Side-chain replacements in a minibinder for a Stage 0 sporulation protein A homolog

The target is a Stage 0 sporulation protein A homolog from Bacillota.

Target sequence: MLQIAICDDDRLHLKHTRKLSEGILDGHSPVFSEFSGANELLFKMEATAYVPDIALLDIQMPGINGIELAGEINRIAPECKIVFISSYIFYAPEVYDTEHIYFVLKSQIDERLPLALSKAVASIAKPKCFMSVKSGASVTRLPAESVMYLERVLHKTRVVTGAGSFMTTQSPAELLSGIGDDNAFIHCHQSYWVNVRNVATMETNGFKLASGALVPISRAQKVNAKEAFFRMLAEKK

Starting binder sequence: SSAEKKARIDKAWEEYRTAMKQFWKALQSADEELEENGGANEEELKKEVAKEFKALGKNQSRYREAYRQ

A model of the two together, with the target as the first chain:
């Protein structure tokens, strides 16, 4: 889910920006948090570990202005993308080659905000974690997020996705090492590794996935699986 | 070392903070001048604001890089 902060002391402008952004980001499951001033946003970030993926900031605000606010946001969250929204009558160059900072005039918001948000989202596209699955002579690169779980079946591993499954001689450890140490897979049973981002419900003896599939949790792994599941739920809200 | 990493991050942050101040100043100066002169030198003012915005982005990227290392 994509965390969006909007900070603007003008309620009408704030609601307009949110409405536009909802339409633009419809395909990215956005969660909006609205702030009427910089201190409210900074307090939430410091007190609750809230980390926005994108911050839409009005530049001209009383007290802490939007440029100062962007600095304070990036001190806490260096990866947060900043979109300045400005009432100034100058047009900043629309072609500005940065990964993290974008500038949109309020007078052009309808035509420019889609461009800025598209670039910001593309920049957030985390280092594409792809799982390389060898099946016979073929290699398939699967987005790691698309993999629901891994199942060990005798000497092979079943890689299960929403579109189907793949059988490989690669071990779960080999498959997971290719997508980095900070991945969302939990070894919840001697034969199962579940992608926690696909879990809808943790039940007593299993994870129920959004697809309806049930992935078992062994008695030996129950405590560790529970801790890992709740830790993942607490990260990047 | 940890002290060297912290010093590098602090320096990069101060440079980013300076770039923030310069961009803010450029926006305010351009807005005031355009309002007073009715747009007579609008293209030159746009270039100055764009220059400071580019510097802001560059220094933000340097800060992010220092933080990640």
């Amino acid at each position: 889910m994509l965390q969006i902060a909007i900070c603007d002391d003008d309620r009408l402008h704030l609601k307009h920006t949110r409405k536009l952004s909802e339409g633009i980001l419809d395909g990215h499951s956005p969660v909006f948090s609205e702030f009427s001033g910089a201190n409210e946003l900074l307090f939430k970030m410091e007190a609750t570990a809230y980390v926005p993926d994108i911050a839409l900031l009005d530049i001209q605000m009383p007290g802490i202005n939007g440029i100062e606010l962007a600095g304070e946001i990036n001190r806490i969250a260096p990866e947060c993308k900043i979109v300045f929204i400005s009432s100034y009558i100058f047009y900043a160059p629309e072609v500005y080659d940065t990964e993290h900072i974008y500038f949109v005039l309020k007078s052009q918001i309808d035509e420019r905000l889609p461009l800025a948000l598209s670039k910001a989202v593309a920049s957030i596209a985390k280092p594409k974690c792809f799982m390389s699955v060898k099946s016979g002579a073929s290699v398939t690169r699967l987005p790691a997020e698309s993999v629901m779980y891994l199942e060990r079946v005798l000497h092979k591993t079943r890689v299960v996705t929403g579109a189907g499954s793949f059988m490989t001689t690669q071990s779960p450890a080999e498959l997971l090492s290719g997508i980095g140490d900070d991945n969302a897979f939990i070894h919840c049973h001697q034969s199962y590794w579940v992608n926690v981002r696909n879990v809808a419900t943790m039940e007593t003896n299993g994870f129920k996935l959004a697809s309806g599939a049930l992935v078992p949790i062994s008695r030996a792994q129950k405590v560790n699986a529970k801790e890992a599941f709740f830790r993942m739920l607490a990260e990047k809200k | 070392s940890s002290a060297e990493k912290k010093a590098r991050i602090d320096k990069a942050w101060e440079e980013y903070r300076t770039a923030m101040k310069q961009f803010w100043k450029a926006l305010q100066s351009a807005d005031e001048e355009l309002e007073e002169n009715g747009g007579a030198n609008e293209e030159e003012l746009k270039k100055e604001v764009a220059k400071e915005f580019k510097a802001l982005g560059k220094n933000q990227s340097r800060y992010r890089e220092a933080y990640r290392q």

All structures and outcomes here are computed rather than measured, and real binding may differ.

The first replacement is Gly57→Ser, in the binder's second helix, and its predicted outcome is no real change in binding. Glycine only grazes target Thr98, whereas serine rests against it. Elsewhere, binder Leu27 gains target Ile59, but binder Leu34 and Leu45 lose target Ile89 and Phe90, respectively. These shifts may cancel. The starting design remains the baseline, the best design so far, on which each new variant is built.

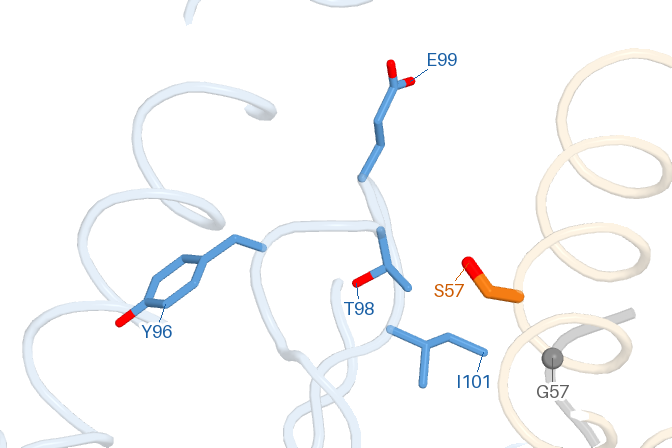
Gly57→Ser, with the old residue in gray, the new one in orange, and target Tyr96, Thr98, Glu99 and Ile101 in blue. Each close-up shows one of several predicted models, with close polar atoms joined by dashes; the description keeps to bonds found in a majority of the models.

For Leu56→Phe, one position earlier, the computed verdict is detrimental. Leucine lies against target Ile101, and phenylalanine also reaches target Ile67 and Phe84. However, binder Tyr16, Phe23 and Leu27 lose their respective contacts with target Ile101, Phe84 and Phe103. The ring seems to win its contacts at its neighbors' expense, so leucine stays.

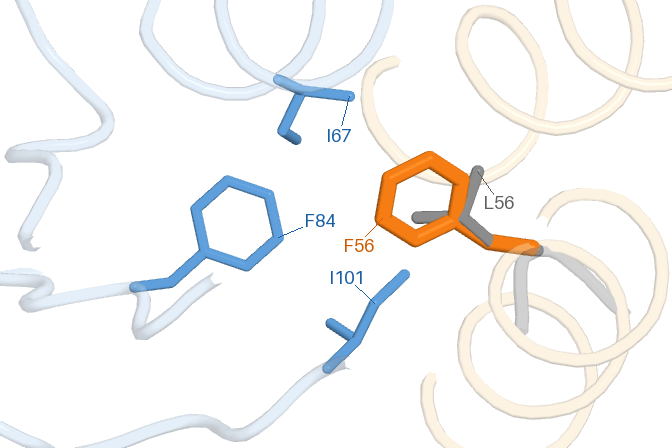
Leu56→Phe beside target Ile67, Phe84 and Ile101, with the old binder laid onto the new pose.

Comparing Leu27→Trp, in the first helix, with the baseline, the predicted advantage goes to the baseline. Leucine fits against target Tyr88 and Phe103, while the variant cannot be placed reliably on the target. Tryptophan may be too bulky for the space by these rings, though there are no trustworthy new contacts to confirm it.

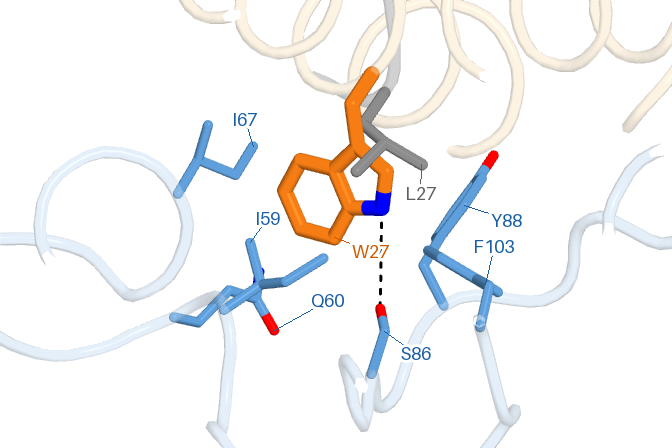
Leu27→Trp among target residues including Ile59, Ile67, Tyr88 and Phe103.

Leu56→Arg, in the second helix, is predicted to underperform the baseline by a wide margin. No dependable complex emerges. The original leucine touches target Ile101 in a nonpolar patch, where burying a charge would probably be costly. Together with the phenylalanine result, this suggests a preference for a hydrophobic side chain of moderate size.

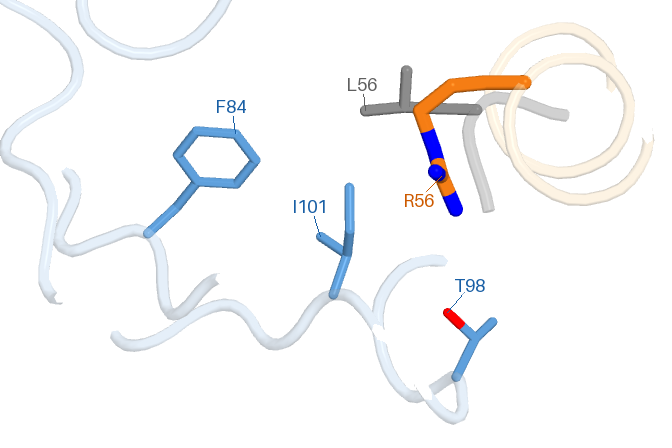
Leu56→Arg near target Phe84, Thr98 and Ile101.

The expected outcome of Asp31→His, in the first helix, is a gain in binding. Aspartate already touches target Tyr88, and histidine keeps that contact while adding a hydrogen bond to its backbone. Loops often leave backbone groups free for such bonds, which may explain the gain. Binder Leu27 also picks up target Ile89, although binder Leu34 loses it and binder Leu45 loses target Phe90. His31 joins the baseline.

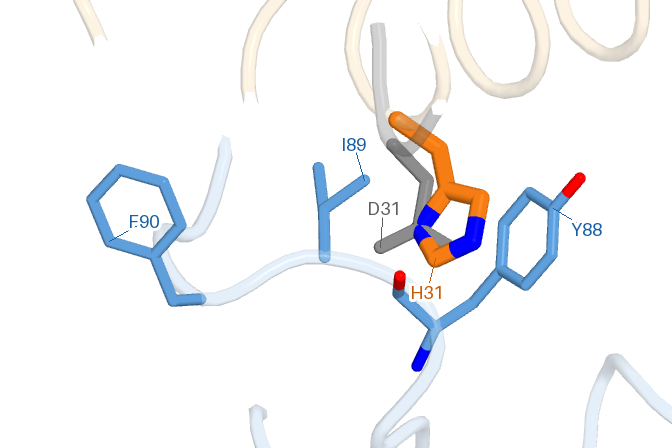
Asp31→His beside target Tyr88, Ile89 and Phe90.

For Tyr16→Asn, also in the first helix, the computed verdict is strongly detrimental. Tyrosine both leans on target Asn74 and hydrogen-bonds to it, whereas asparagine hardly reaches it. The new side chain can form hydrogen bonds too, but it appears too short to do so here. Contacts elsewhere shift in both directions, and Tyr16 stays.

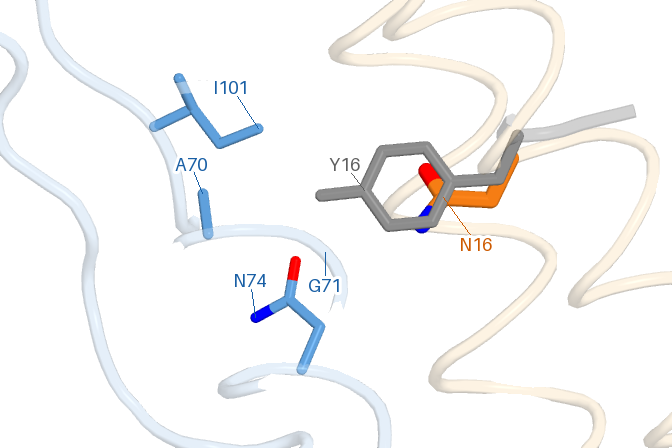
Tyr16→Asn with target Ala70, Gly71, Asn74 and Ile101.

Between Gln60→Arg, in the second helix, and the baseline, the predicted advantage lies with the variant. Glutamine hydrogen-bonds to target Asn74 and the Pro78 backbone while resting on target His100 and Ile101. Arginine preserves all of this, packs against Asn74 as well, and bonds to the backbone of target Cys80. Its length and multiple hydrogen-bond donors plausibly suit the loop's carbonyls, even though binder Arg64 loses its bond to target His100. Arg60 is carried forward.

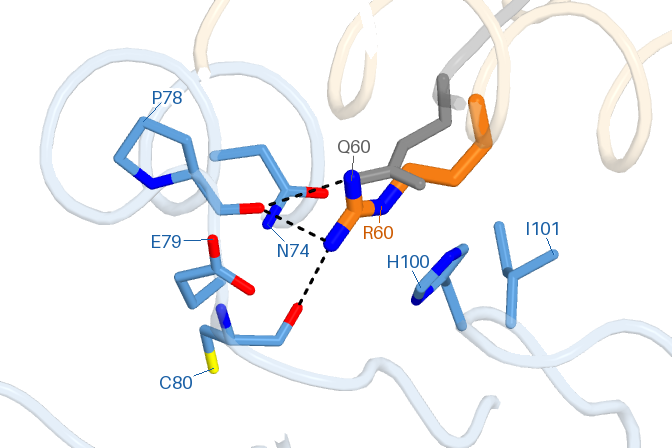
Gln60→Arg among target Asn74, Pro78, Glu79, Cys80, His100 and Ile101.

Leu27→Arg, in the first helix, is expected to fall far below the baseline. Leucine now nestles against target Ile59, Tyr88 and Ile89, and with arginine the binder has no reliable placement. A charge probably suits this oily cluster poorly. Since tryptophan also fares worse, both size and polarity seem to matter, and Leu27 remains.

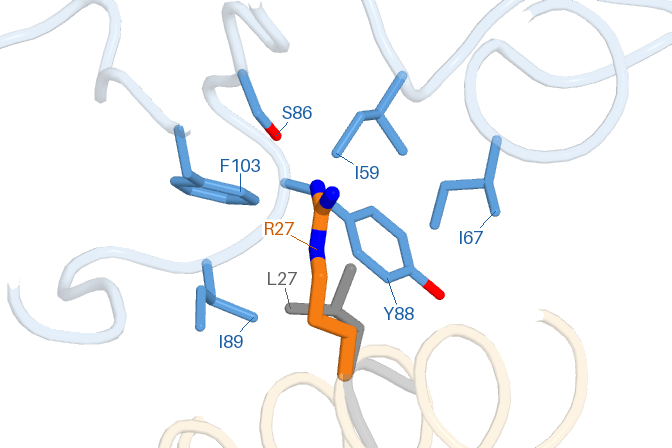
Leu27→Arg near target Ile59, Tyr88, Ile89 and Phe103, with the variant laid onto the earlier design's pose.

The predicted outcome of Trp13→Val in the first helix, combined with Leu45→Ala in the second, is a large loss of binding. Tryptophan covers target Gly71 and Arg75, while leucine has no consistent target contact in the baseline. The variant's position on the target is uncertain. Losing the broad ring could matter, but so could weakening the binder's own packing, and the two replacements cannot be separated. Neither is kept.

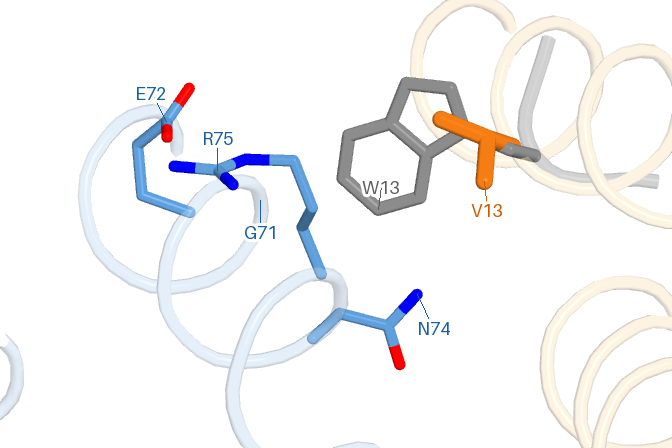
Trp13→Val beside target Gly71, Glu72, Asn74 and Arg75.

For Phe23→Met, in the first helix, the modelled verdict is severely detrimental. Phenylalanine sits against target Ile67 and Phe103, and the methionine variant yields no convincing complex. Both side chains are hydrophobic, so the site probably depends on the flat, rigid shape of the ring, which is retained.

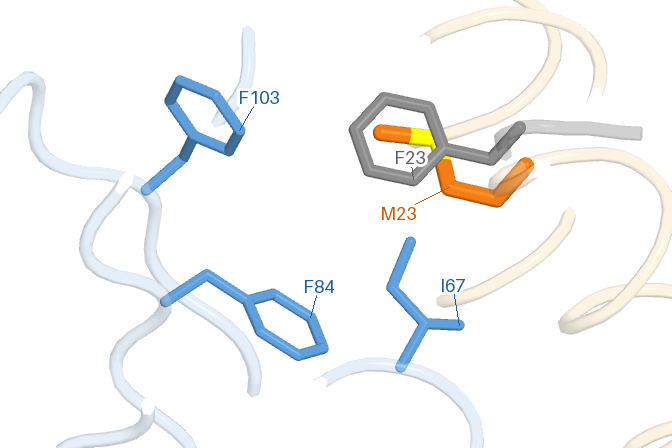
Phe23→Met with target Ile67, Phe84 and Phe103.

When Gln28→Asp in the first helix and Val49→Ile in the second are set together against the baseline, the baseline has a large predicted advantage. Glutamine lies on target Tyr88, which aspartate scarcely meets. Valine brushes target Pro93, and isoleucine makes only glancing contact with it and target Ile89. Binder Trp24 loses target Asn65, while some contacts form elsewhere. These modest shifts do not clearly explain so large a drop, and neither replacement can be singled out.

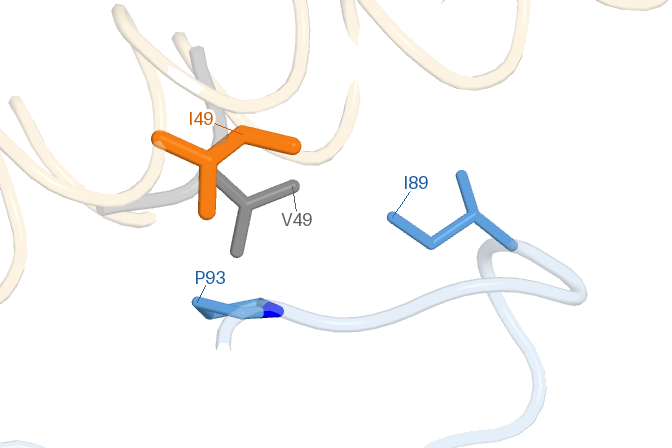
Val49→Ile near target Ile89 and Pro93.

Phe53→Leu, in the second helix, is predicted to trail the baseline badly. Phenylalanine spans target Pro93 and the strand residues Tyr102 and Phe103, whereas the leucine variant cannot be positioned with confidence. A smaller, nonaromatic side chain probably cannot cover the same surface. Phe53 stays.

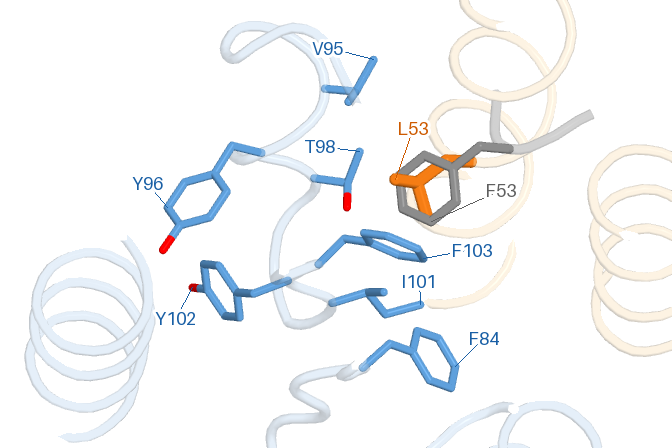
Phe53→Leu among target residues including Phe84, Tyr96, Ile101, Tyr102 and Phe103.

The computed outcome of Tyr67→Ser, near the end of the binder's second helix, is a loss of binding. Both side chains touch target Pro78, so the contacts alone do not explain the result. Serine may simply offer the proline ring less surface. The baseline is unchanged.

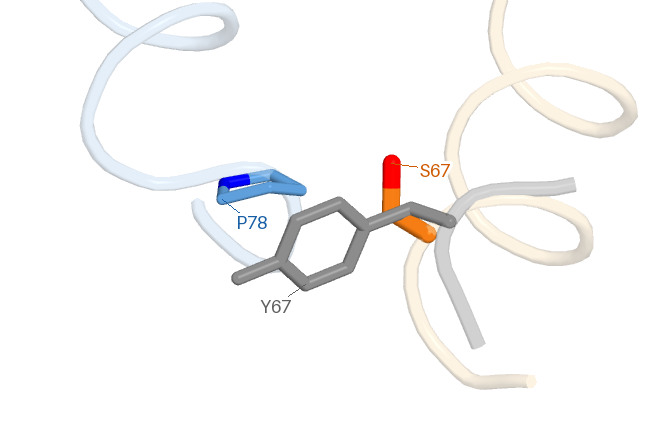
Tyr67→Ser beside target Pro78.

For Lys54→Gln, in the second helix, the predicted verdict is inconsequential. Lysine has no lasting contact with the target in this baseline, and glutamine only skims target Tyr96. The position appears peripheral enough to accept either long polar side chain, and lysine is left in place.

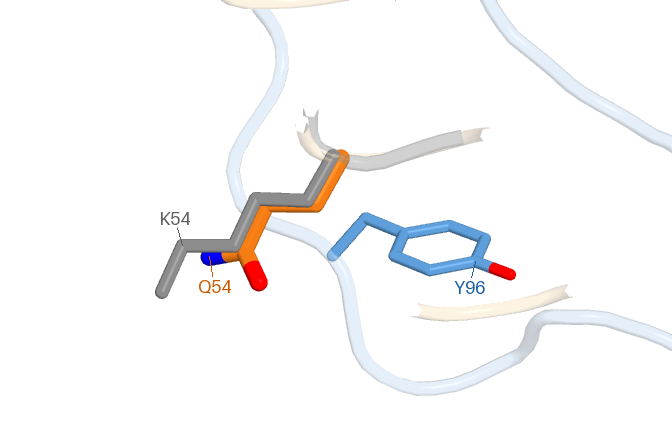
Lys54→Gln near target Tyr96.

Weighing Tyr67→Arg, in the second helix, against the baseline gives the predicted advantage to the variant. Arginine keeps the contact with target Pro78 and adds a hydrogen bond to the backbone of target Arg75. Meanwhile, binder Tyr63 trades a bond to the target Asn74 backbone for packing on Arg75, and binder Tyr16 gains target Ile101. Unlike serine, arginine seems long enough to cover the proline and reach a carbonyl beyond it. Arg67 enters the baseline.

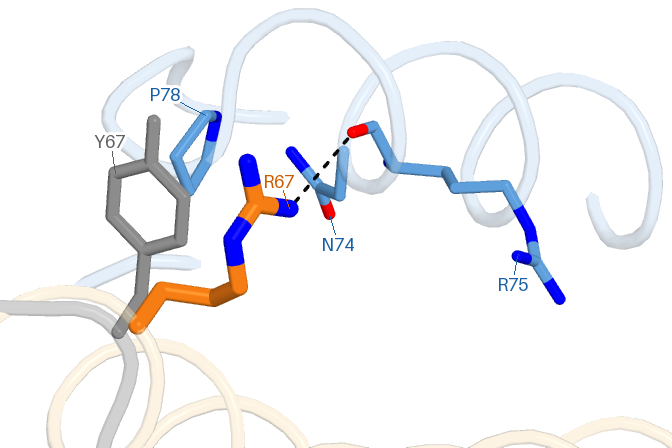
Tyr67→Arg with target Asn74, Arg75 and Pro78.

Ala50→Trp, in the second helix, is expected to underperform the baseline. Alanine only just meets target Pro93, while tryptophan hydrogen-bonds to target Tyr96 and presses against it and target Phe103. Other contacts form too, but binder His31 loses its bond to the target Tyr88 backbone, and binder Leu27 and Tyr16 lose target Ile89 and Ile101, respectively. The added bulk may shift the binder away from more valuable interactions, so alanine stays.

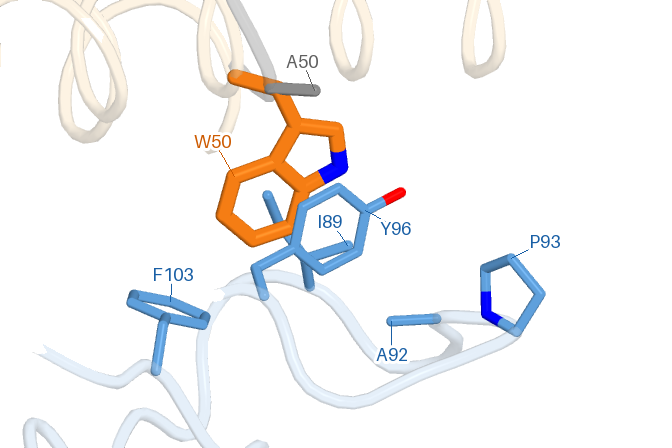
Ala50→Trp among target Ile89, Ala92, Pro93, Tyr96 and Phe103.

The predicted outcome of Met20→Gln with Glu32→Lys, both in the first helix, is a gain in binding. Methionine touches target Ile67 and Gly71, and glutamine keeps only Ile67, with binder Tyr16 now covering Gly71. Binder Leu56 gains target Phe84, while binder Leu27 loses target Phe103. Neither glutamate nor lysine at position 32 makes steady contact. Repacking or the altered charge might help, but the contacts do not settle which replacement is responsible. Both are carried forward.

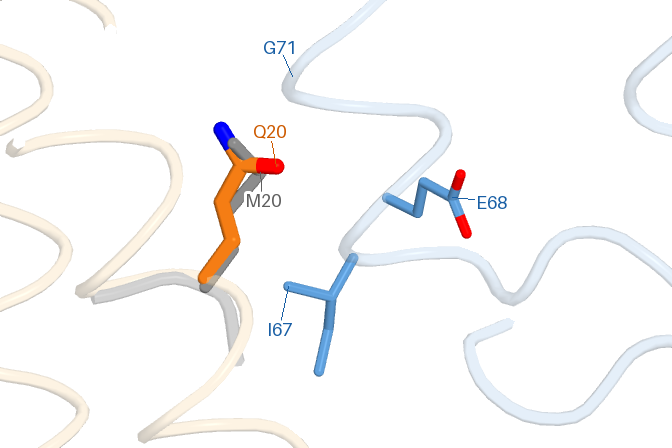
Met20→Gln beside target Ile67, Glu68 and Gly71.

The best design overall therefore carries Met20→Gln, Asp31→His, Glu32→Lys, Gln60→Arg and Tyr67→Arg. It is predicted to bind far better than the starting design, and its interface is modelled with confidence.

Final binder sequence: SSAEKKARIDKAWEEYRTAQKQFWKALQSAHKELEENGGANEEELKKEVAKEFKALGKNRSRYREARRQ

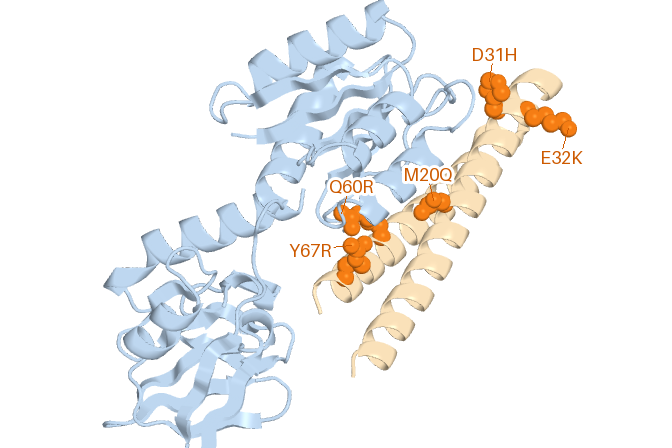
The final complex, with the target in pale blue, the binder in pale orange, and side chains that differ from the start as orange spheres.

Against this target, the predictions favor a closely fitted hydrophobic center. Binder Phe23 and Phe53 supply rings for the surface around target Phe84 and Phe103, and the nonaromatic substitutes tried there fare much worse. Binder positions 27 and 56 favor leucine over both the larger rings tried and arginine. Binder position 16 favors tyrosine, which is long enough to pack on and bond to target Asn74. Binder Trp13 and Trp24 also line the interface, although neither is tested alone.

Around that center, the predictions favor side chains that preserve packing while adding hydrogen bonds to the target's backbone: binder His31 to target Tyr88, binder Arg60 to target Cys80, and binder Arg67 to target Arg75. Binder Gln20 and Lys32 are favored as a pair, while positions 54 and 57 tolerate the mild replacements tried. The predictions argue against putting charge in the hydrophobic center, shrinking the aromatic anchors, or adding bulk that wins new contacts by displacing established ones.